User: The target is a LytTR family DNA-binding domain-containing protein from Burkholderiales.

Target sequence: MPAHLVIADRDQTHVVRCADIEWLEAADNYVNIHLPGRSLLMRRTLAALLKDLGPAMVRTHRGAAVALGAVVAVRARAKGDATVILRSGAEVPCSRQHRAALIQSLQS

Starting binder: MKEITEEKNKEIKELIKKVLNEPEEEGATEEELMRAHFPLMRFLARYVGDEEYYEAYYAYANELAKEVIEKIRKR

In silico complex, binder last:
């Protein structure tokens, strides 16, 4: 797992510590990377970025992933789905297909 | 959440259309479009309690965003 991501923006290159990534949201081939107090947009697929970041990040939804260290609670929803509550107060969707793996990862 | 009425469903789809089409009409870049897209999806995740309804809106919004991106690329 790399210690940093390098993200090109229009005006500058951002160097992001992977340990600072709180959670990710994705649509098409864009990922919005949530950091303490800010976010950065990166042109990548969620699958490819998760492969680079490794097991510290766990997918919760086809369009979302969380850093295990950022999770403070998992709130049940209907039909086996859940909401992941992060230390920052962010609420991230977790589909039933991903819930078991998330819980297992949190227990490790 | 027990149900989304047909009227509420229509209102949500119209909101999605407005949020995603308006930036392109104003000359936005793909990045600016995506900066509108993500807050919309976060709002819908919180607003729509039932995962099946949320997944339908997520799919609908993503398909519309692809169409809008194609328009932006052809400019």
């Amino acid at each position: 797992m790399p210690a940093h991501l390098v993200i090109a923006d229009r005006d500058q290159t951002h160097v992001v510590r992977c340990a600072d990534i709180e959670w990710l949201e994705a649509a098409d081939n864009y990922v919005n990377i949530h950091l303490p107090g800010r976010s950065l947009l990166m042109r990548r697929t969620l699958a490819a970025l998760l492969k680079d970041l490794g097991p510290a990040m766990v997918r919760t939804h086809r369009g979302a992933a969380v850093a295990l260290g950022a999770v403070v609670a998992v709130r049940a929803r209907a039909k086996g789905d859940a909401t992941v509550i992060l230390r920052s107060g962010a609420e991230v969707p977790c589909s039933r297909q991903h819930r078991a793996a998330l819980i297992q990862s949190l227990q490790s | 959440m027990k149900e989304i009425t047909e009227e509420k469903n229509k209102e949500i789809k119209e909101l999605i259309k407005k949020v995603l089409n308006e930036p392109e009409e104003e000359g936005a870049t793909e990045e600016e479009l995506m900066r509108a897209h993500f807050p919309l999806m976060r709002f819908l995740a919180r607003y729509v309690g039932d995962e099946e309804y949320y997944e339908a809106y997520y799919a609908y919004a993503n398909e519309l965003a692809k169409e809008v991106i194609e328009k932006i690329r052809k400019r």

Advisor: All structures and outcomes here are model-based predictions, untested by experiment.

User: The binder's Phe38 packs against the target's Glu25, Ala26, Ala27, Tyr30, Asn32 and Leu41, while Glu55 hydrogen-bonds to target His61 and salt-bridges to Arg62. Do Phe38Trp and Glu55Val improve affinity?

Advisor: No, predicted affinity is far poorer, and the mutant has no reliable pose. Tryptophan may crowd the patch and valine cannot make the polar contacts, but their effects are inseparable here.

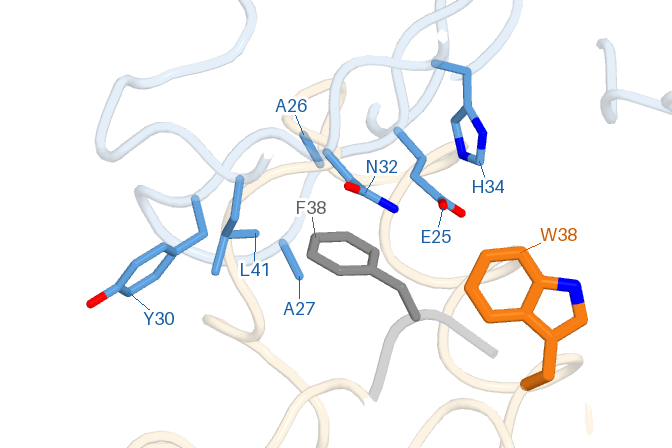
Phe38Trp laid onto the earlier pose near target Ala27, Tyr30 and Leu41, with the old side chain gray, the new orange and target residues blue. Only one of the repeated predictions is pictured each time, with dashes for its possible hydrogen bonds; the text follows the consensus of the predictions, so the two can differ.

User: Will Phe38Tyr, Glu51Phe and Arg73Asn strengthen engagement? Besides that Phe38 patch, binder Glu51 rests on target Asp81 and binder Arg73 lies near target Arg43, both like-charge pairings.

Advisor: No, modelled engagement is much weaker, with no settled placement. Any relief from repulsion is apparently outweighed, perhaps by burying tyrosine's hydroxyl.

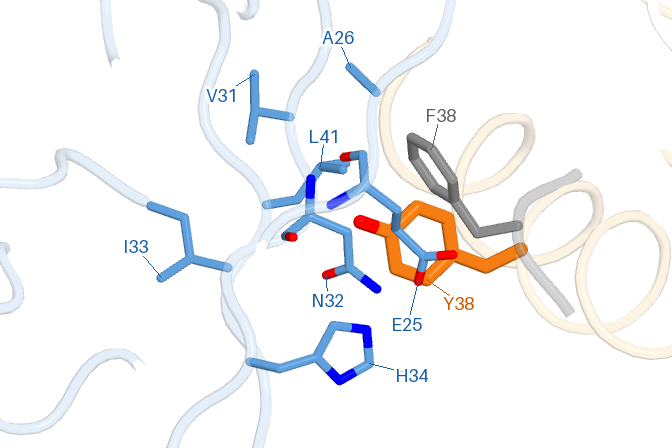
Phe38Tyr overlaid on the earlier pose, with target Glu25, Asn32 and His34.

User: Binder Glu31 touches target Leu41 near Asp9, and Glu51 touches target Asp81. With Glu31Asp and Glu51Asp, would the binder hold more firmly?

Advisor: No, it is predicted to hold less firmly. Both aspartates keep those neighbors, and binder Arg35 gains packing on Leu41. The contacts don't explain the decline.

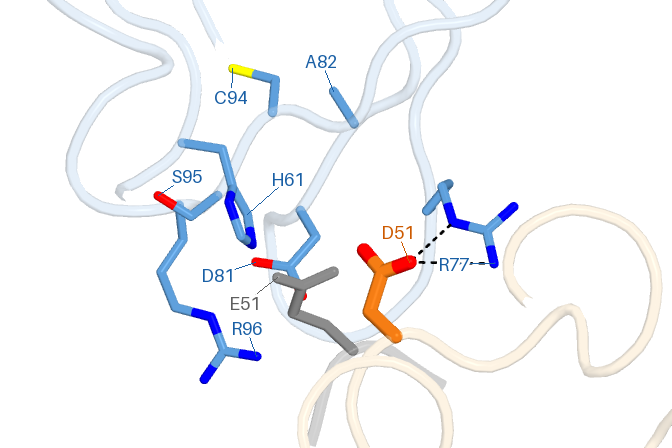
Glu51Asp with target Asp81, Ser95 and Arg96.

User: What affinity change is expected from Val48Gln and Lys66Glu? The binder's loop residue Val48 has no lasting target contact, and Lys66 grazes target Asp28.

Advisor: A large predicted decrease, without a dependable pose. Glu66 may repel Asp28, or the loop may need its valine.

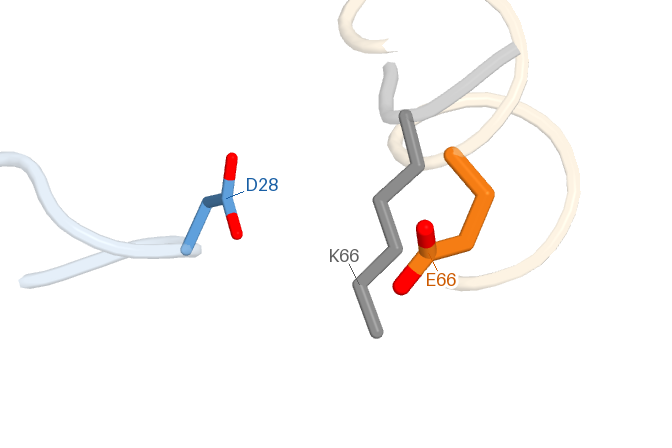
Lys66Glu superimposed on the earlier pose beside target Asp28.

User: Do Met34Ile and Val48Glu give better affinity than the incumbent? Met34, in the binder's second helix, lies against target Ala27, Tyr30 and Leu41; Val48 has no regular partner.

Advisor: No, computed affinity is far poorer. Ile34 no longer reaches Ala27, and Glu48 only brushes target Arg77. Binder Arg46 gains a backbone hydrogen bond with Arg77, but binder Glu51, Glu52 and Glu55 lose contacts with Asp81, Lys79 and His61, respectively. This suggests that the third helix shifts, though either substitution could be responsible.

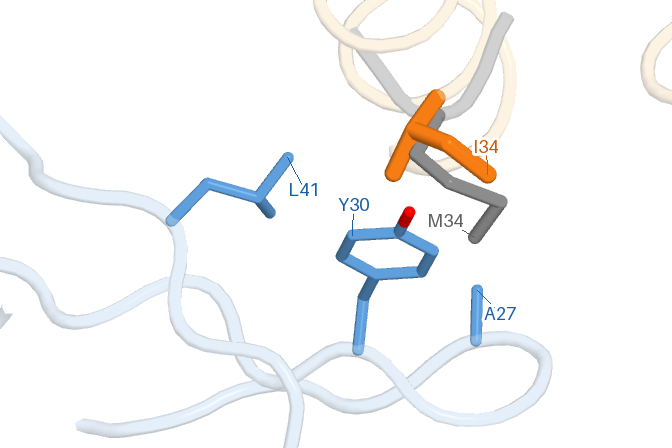
Met34Ile with target Ala27, Tyr30 and Leu41.

User: Binder Arg42 packs on target Trp23 and Glu25, salt-bridging to the latter, and Arg46 pairs with target Glu91. Will Arg42Tyr and Arg46Lys make it engage more strongly?

Advisor: No, much less strongly in the prediction, which finds no convincing pose. Tyrosine gives up the charge that complements Glu25, and the shorter lysine may pair less well with Glu91.

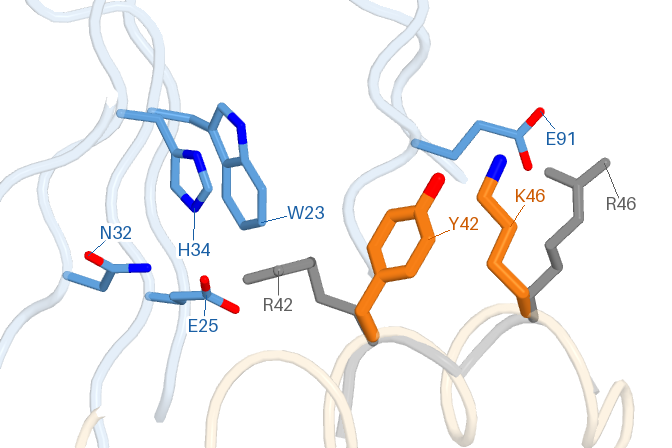
Arg42Tyr and Arg46Lys laid onto the earlier pose, with target Trp23, Glu25 and Glu91.

User: Would Tyr58Leu and Ala59Phe give a firmer hold? Binder Tyr58 hydrogen-bonds to the target's Ala26 backbone and leans on His61 and Arg62, while Ala59 just skims Arg62.

Advisor: No, the predicted hold is far looser and the placement uncertain. Leucine drops the hydrogen bond, but the trouble could well be a bulky phenylalanine beside Arg62.

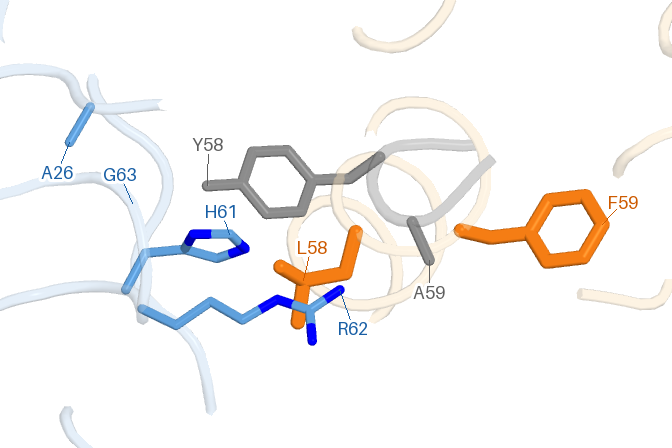
Tyr58Leu and Ala59Phe overlaid on the earlier pose, with target Ala26, His61 and Arg62.

User: What is expected from Glu30Trp, Phe38Leu and Glu55Asn? Binder Glu30 hydrogen-bonds to target Tyr30, Phe38 covers the patch around Ala27, and Glu55 engages His61 and Arg62.

Advisor: A large drop in predicted affinity, with no trustworthy pose. Leucine may underfill the patch, although the loss of the two acids confounds that reading.

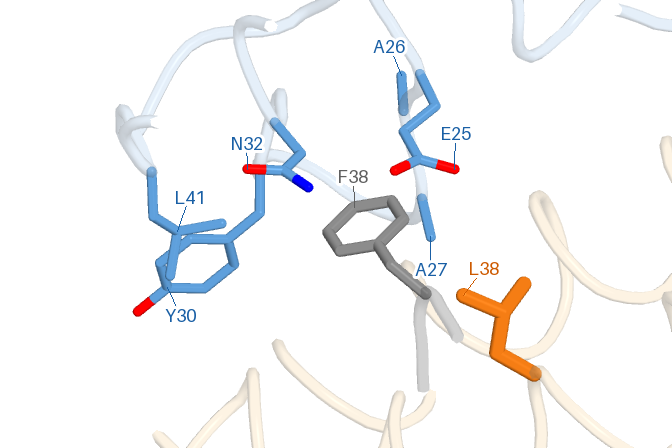
Phe38Leu placed on the earlier pose, with target Ala27, Tyr30 and Leu41.

User: Binder Glu31 sits on target Leu41 near Asp9, and Gly49 makes a backbone hydrogen bond with target Arg77. Do Glu31Leu and Gly49Gln improve affinity?

Advisor: No, predicted affinity is about equal, so the incumbent stays. Leu31 packs on target Tyr30 and Leu41, Gln49 preserves the backbone bond, and binder Tyr58 adds contact with Gly63. Both positions seem to tolerate change.

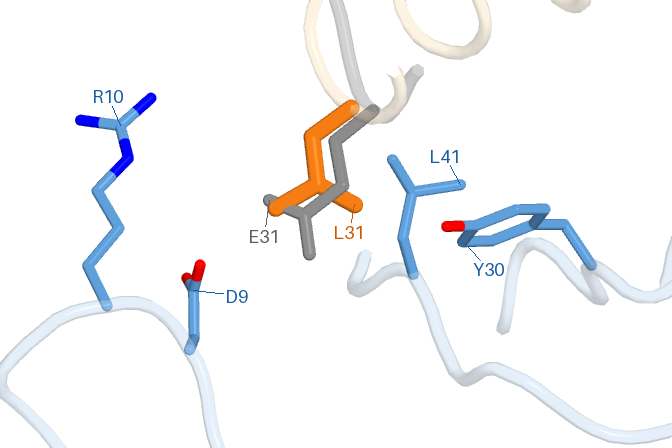
Glu31Leu with target Asp9, Tyr30 and Leu41.

User: Will Gly49Asp and Glu55Asp strengthen engagement? Gly49 has that backbone bond with target Arg77, and Glu55 reaches His61 and Arg62.

Advisor: No, modelled engagement is far weaker, and no clear pose emerges. Asp49 might disturb a loop already beside the binder's acidic Asp50, Glu51 and Glu52, but this pair cannot assign blame.

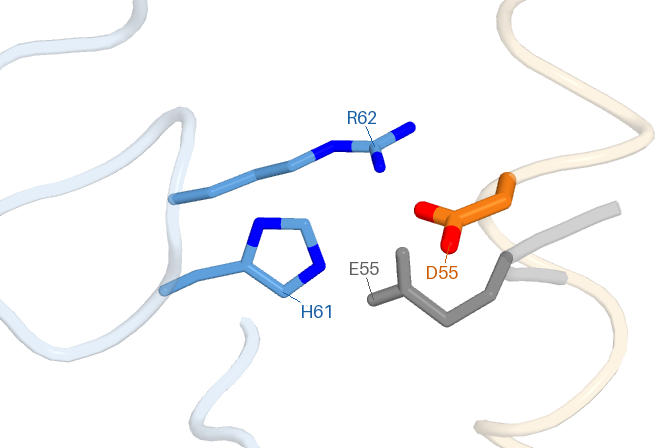
Glu55Asp with target His61 and Arg62.

User: With Glu31Asp and Ala59Asp, would the binder hold more firmly? Glu31 touches target Leu41 near Asp9, and Ala59 hardly meets Arg62.

Advisor: Yes, more firmly by prediction, and this mutant becomes the incumbent. Asp59 salt-bridges to target Arg62, and Asp31 keeps its neighbors while adding a bridge to Arg43. Binder Arg35 pairs with Asp9 and Glu55 gains a backbone hydrogen bond with Arg62, though Met34 leaves Ala27. Better charge pairing is the likely reason. Since Glu31Asp also appeared in a weaker mutant, Asp59 is the more tempting explanation, but it is not isolated.

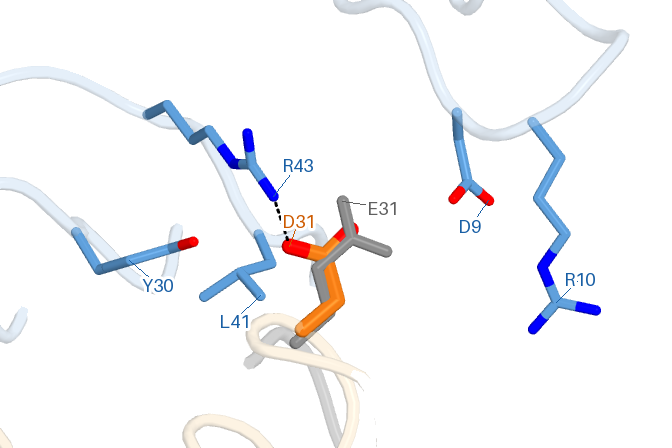
Glu31Asp with target Asp9, Leu41 and Arg43.

User: What change is expected from Ala45Trp and Glu55Asp? Binder Ala45, in the second helix, has no persistent contact; Glu55 packs on target His61, hydrogen-bonds to it and Arg62, and salt-bridges to Arg62.

Advisor: A large increase in predicted affinity, so both substitutions carry forward. Trp45 packs against target Arg77, Asp81 and Pro93, hydrogen-bonds to Thr83 and makes a backbone bond with Arg77. Asp55 retains only the His61 hydrogen bond. Binder Glu51 trades a bridge to Arg77 for contact with Ser95 and a backbone bond with Asp81; Met1 reaches Ala78, and Tyr58 slips off His61. The large indole probably drives the gain by covering surface that alanine could not reach. Asp55 is evidently acceptable here, which casts suspicion on Gly49Asp in the earlier pairing.

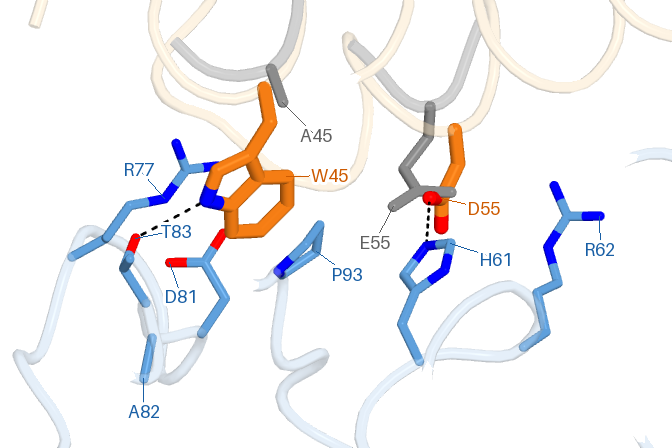
Ala45Trp and Glu55Asp with target His61, Arg77, Thr83 and Pro93.

User: Do Glu24Tyr, Gly49Pro and Glu52Asp improve on the incumbent's affinity? Binder Glu24 is not in regular contact, Gly49 now only brushes target Arg77 and Ala78, and Glu52 pairs with Arg96.

Advisor: Yes, computed affinity is better, and all three are kept. Asp52 bridges to both target Lys79 and Arg96, and binder Asp50 packs on Lys79, while Met1 loses Ala78. Tyr24 and Pro49 add no contacts. The extra charge pairing may help, as may proline stiffening the loop.

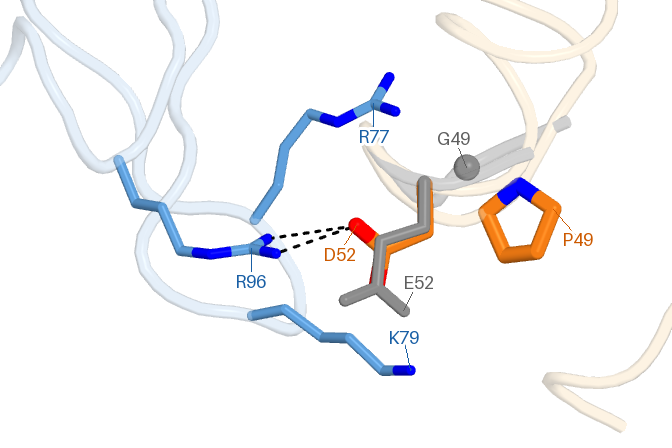
Glu52Asp and Gly49Pro with target Arg77, Lys79 and Arg96.

User: Will Tyr58Ile and Arg73Gln strengthen engagement? Binder Tyr58 bonds to the target's Ala26 backbone and packs on His61 and Arg62; Arg73 lies near target Arg43.

Advisor: No, modelled engagement is about as strong, and neither is kept. Ile58 only grazes Arg62, Gln73 has no stable partner, and binder Asn62 leaves Ala27. New contacts from binder Tyr54 to Pro93 and Asp55 to Arg62 may compensate. Tyr58 looks replaceable here, making Ala59Phe the likelier culprit earlier.

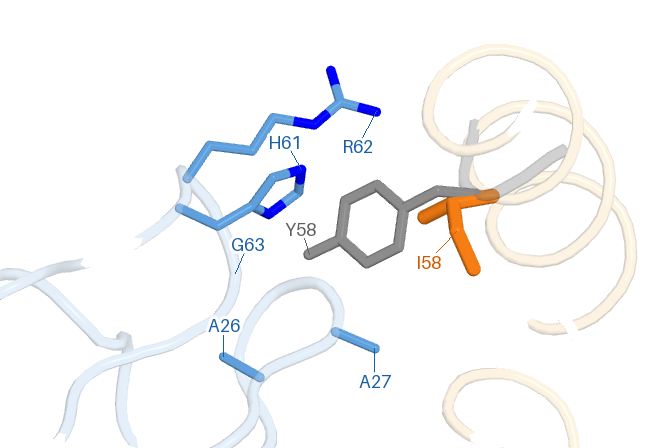
Tyr58Ile with target Ala26, His61 and Arg62.

User: Binder Arg35 rests on target Leu41, and Asp55 hydrogen-bonds to His61. Would Arg35His and Asp55Asn tighten the hold?

Advisor: No, the predicted hold is about as firm, so the incumbent remains. His35 makes only glancing contact with Leu41, while Asn55 keeps the His61 bond. Hydrogen bonding appears to matter more than charge at position 55 in this design.

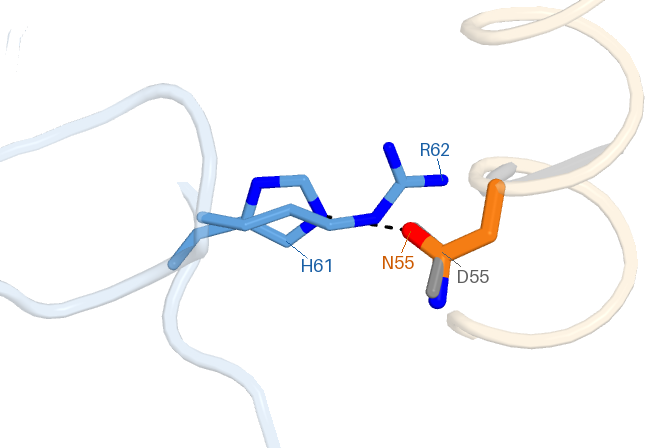
Asp55Asn with target His61 and Arg62.

User: What is expected from Phe38Tyr and Asp50Glu? Binder Phe38 still covers the patch around target Ala27, Tyr30 and Leu41, and Asp50 packs on and salt-bridges to Lys79.

Advisor: A large predicted decrease in affinity, with no credible pose. Glu50 keeps its charge but could misfit the loop. Tyrosine's hydroxyl is the stronger suspect, since every mutant replacing Phe38 fares badly, though always alongside other substitutions.

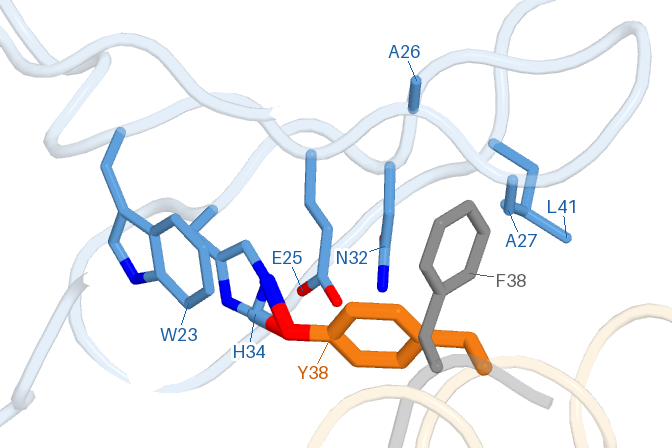
Phe38Tyr with target Glu25, Asn32, His34 and Leu41.

User: Which design comes out best, and what does this target want?

Advisor: The best carries Glu24Tyr, Glu31Asp, Ala45Trp, Gly49Pro, Glu52Asp, Glu55Asp and Ala59Asp. It is predicted to bind far better than the start, with a confidently modelled interface.

Final binder: MKEITEEKNKEIKELIKKVLNEPYEEGATEDELMRAHFPLMRFLWRYVPDEDYYDAYYDYANELAKEVIEKIRKR

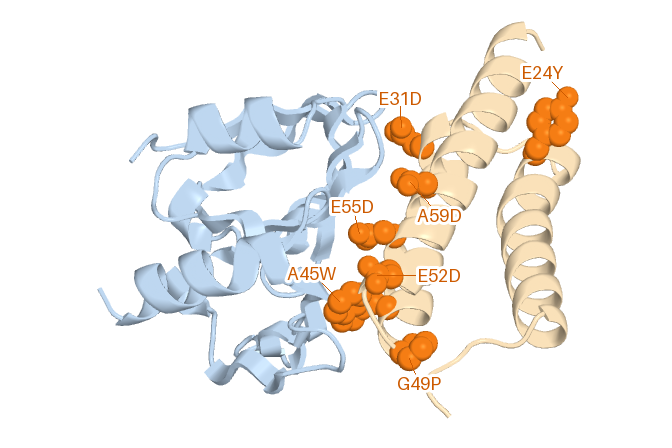
The whole final complex, with the target pale blue, the binder pale orange and side chains that differ from the start as orange spheres.

The predictions favor two aromatic anchors on the binder's second helix: Phe38 on the target's Ala27, Tyr30 and Leu41 patch, with Met34 alongside, and Trp45 against Arg77, Thr83 and Pro93. They favor keeping Arg42 and Arg46 opposite the target's Glu25 and Glu91. Along the loop and third helix, they favor acids at binder positions 50, 51, 52 and 59, facing target Lys79, Arg96 and Arg62, and a short hydrogen-bonding side chain at 55 for His61. Binder positions 31, 35, 58 and 73 seem more forgiving.

The predictions argue against replacing Phe38, the Arg42 and Arg46 pair or Met34, and against polar residues at 48, aspartate at 49 or 51, phenylalanine at 59 and glutamate at 66. Each warning is tentative, because it rests on substitutions made together.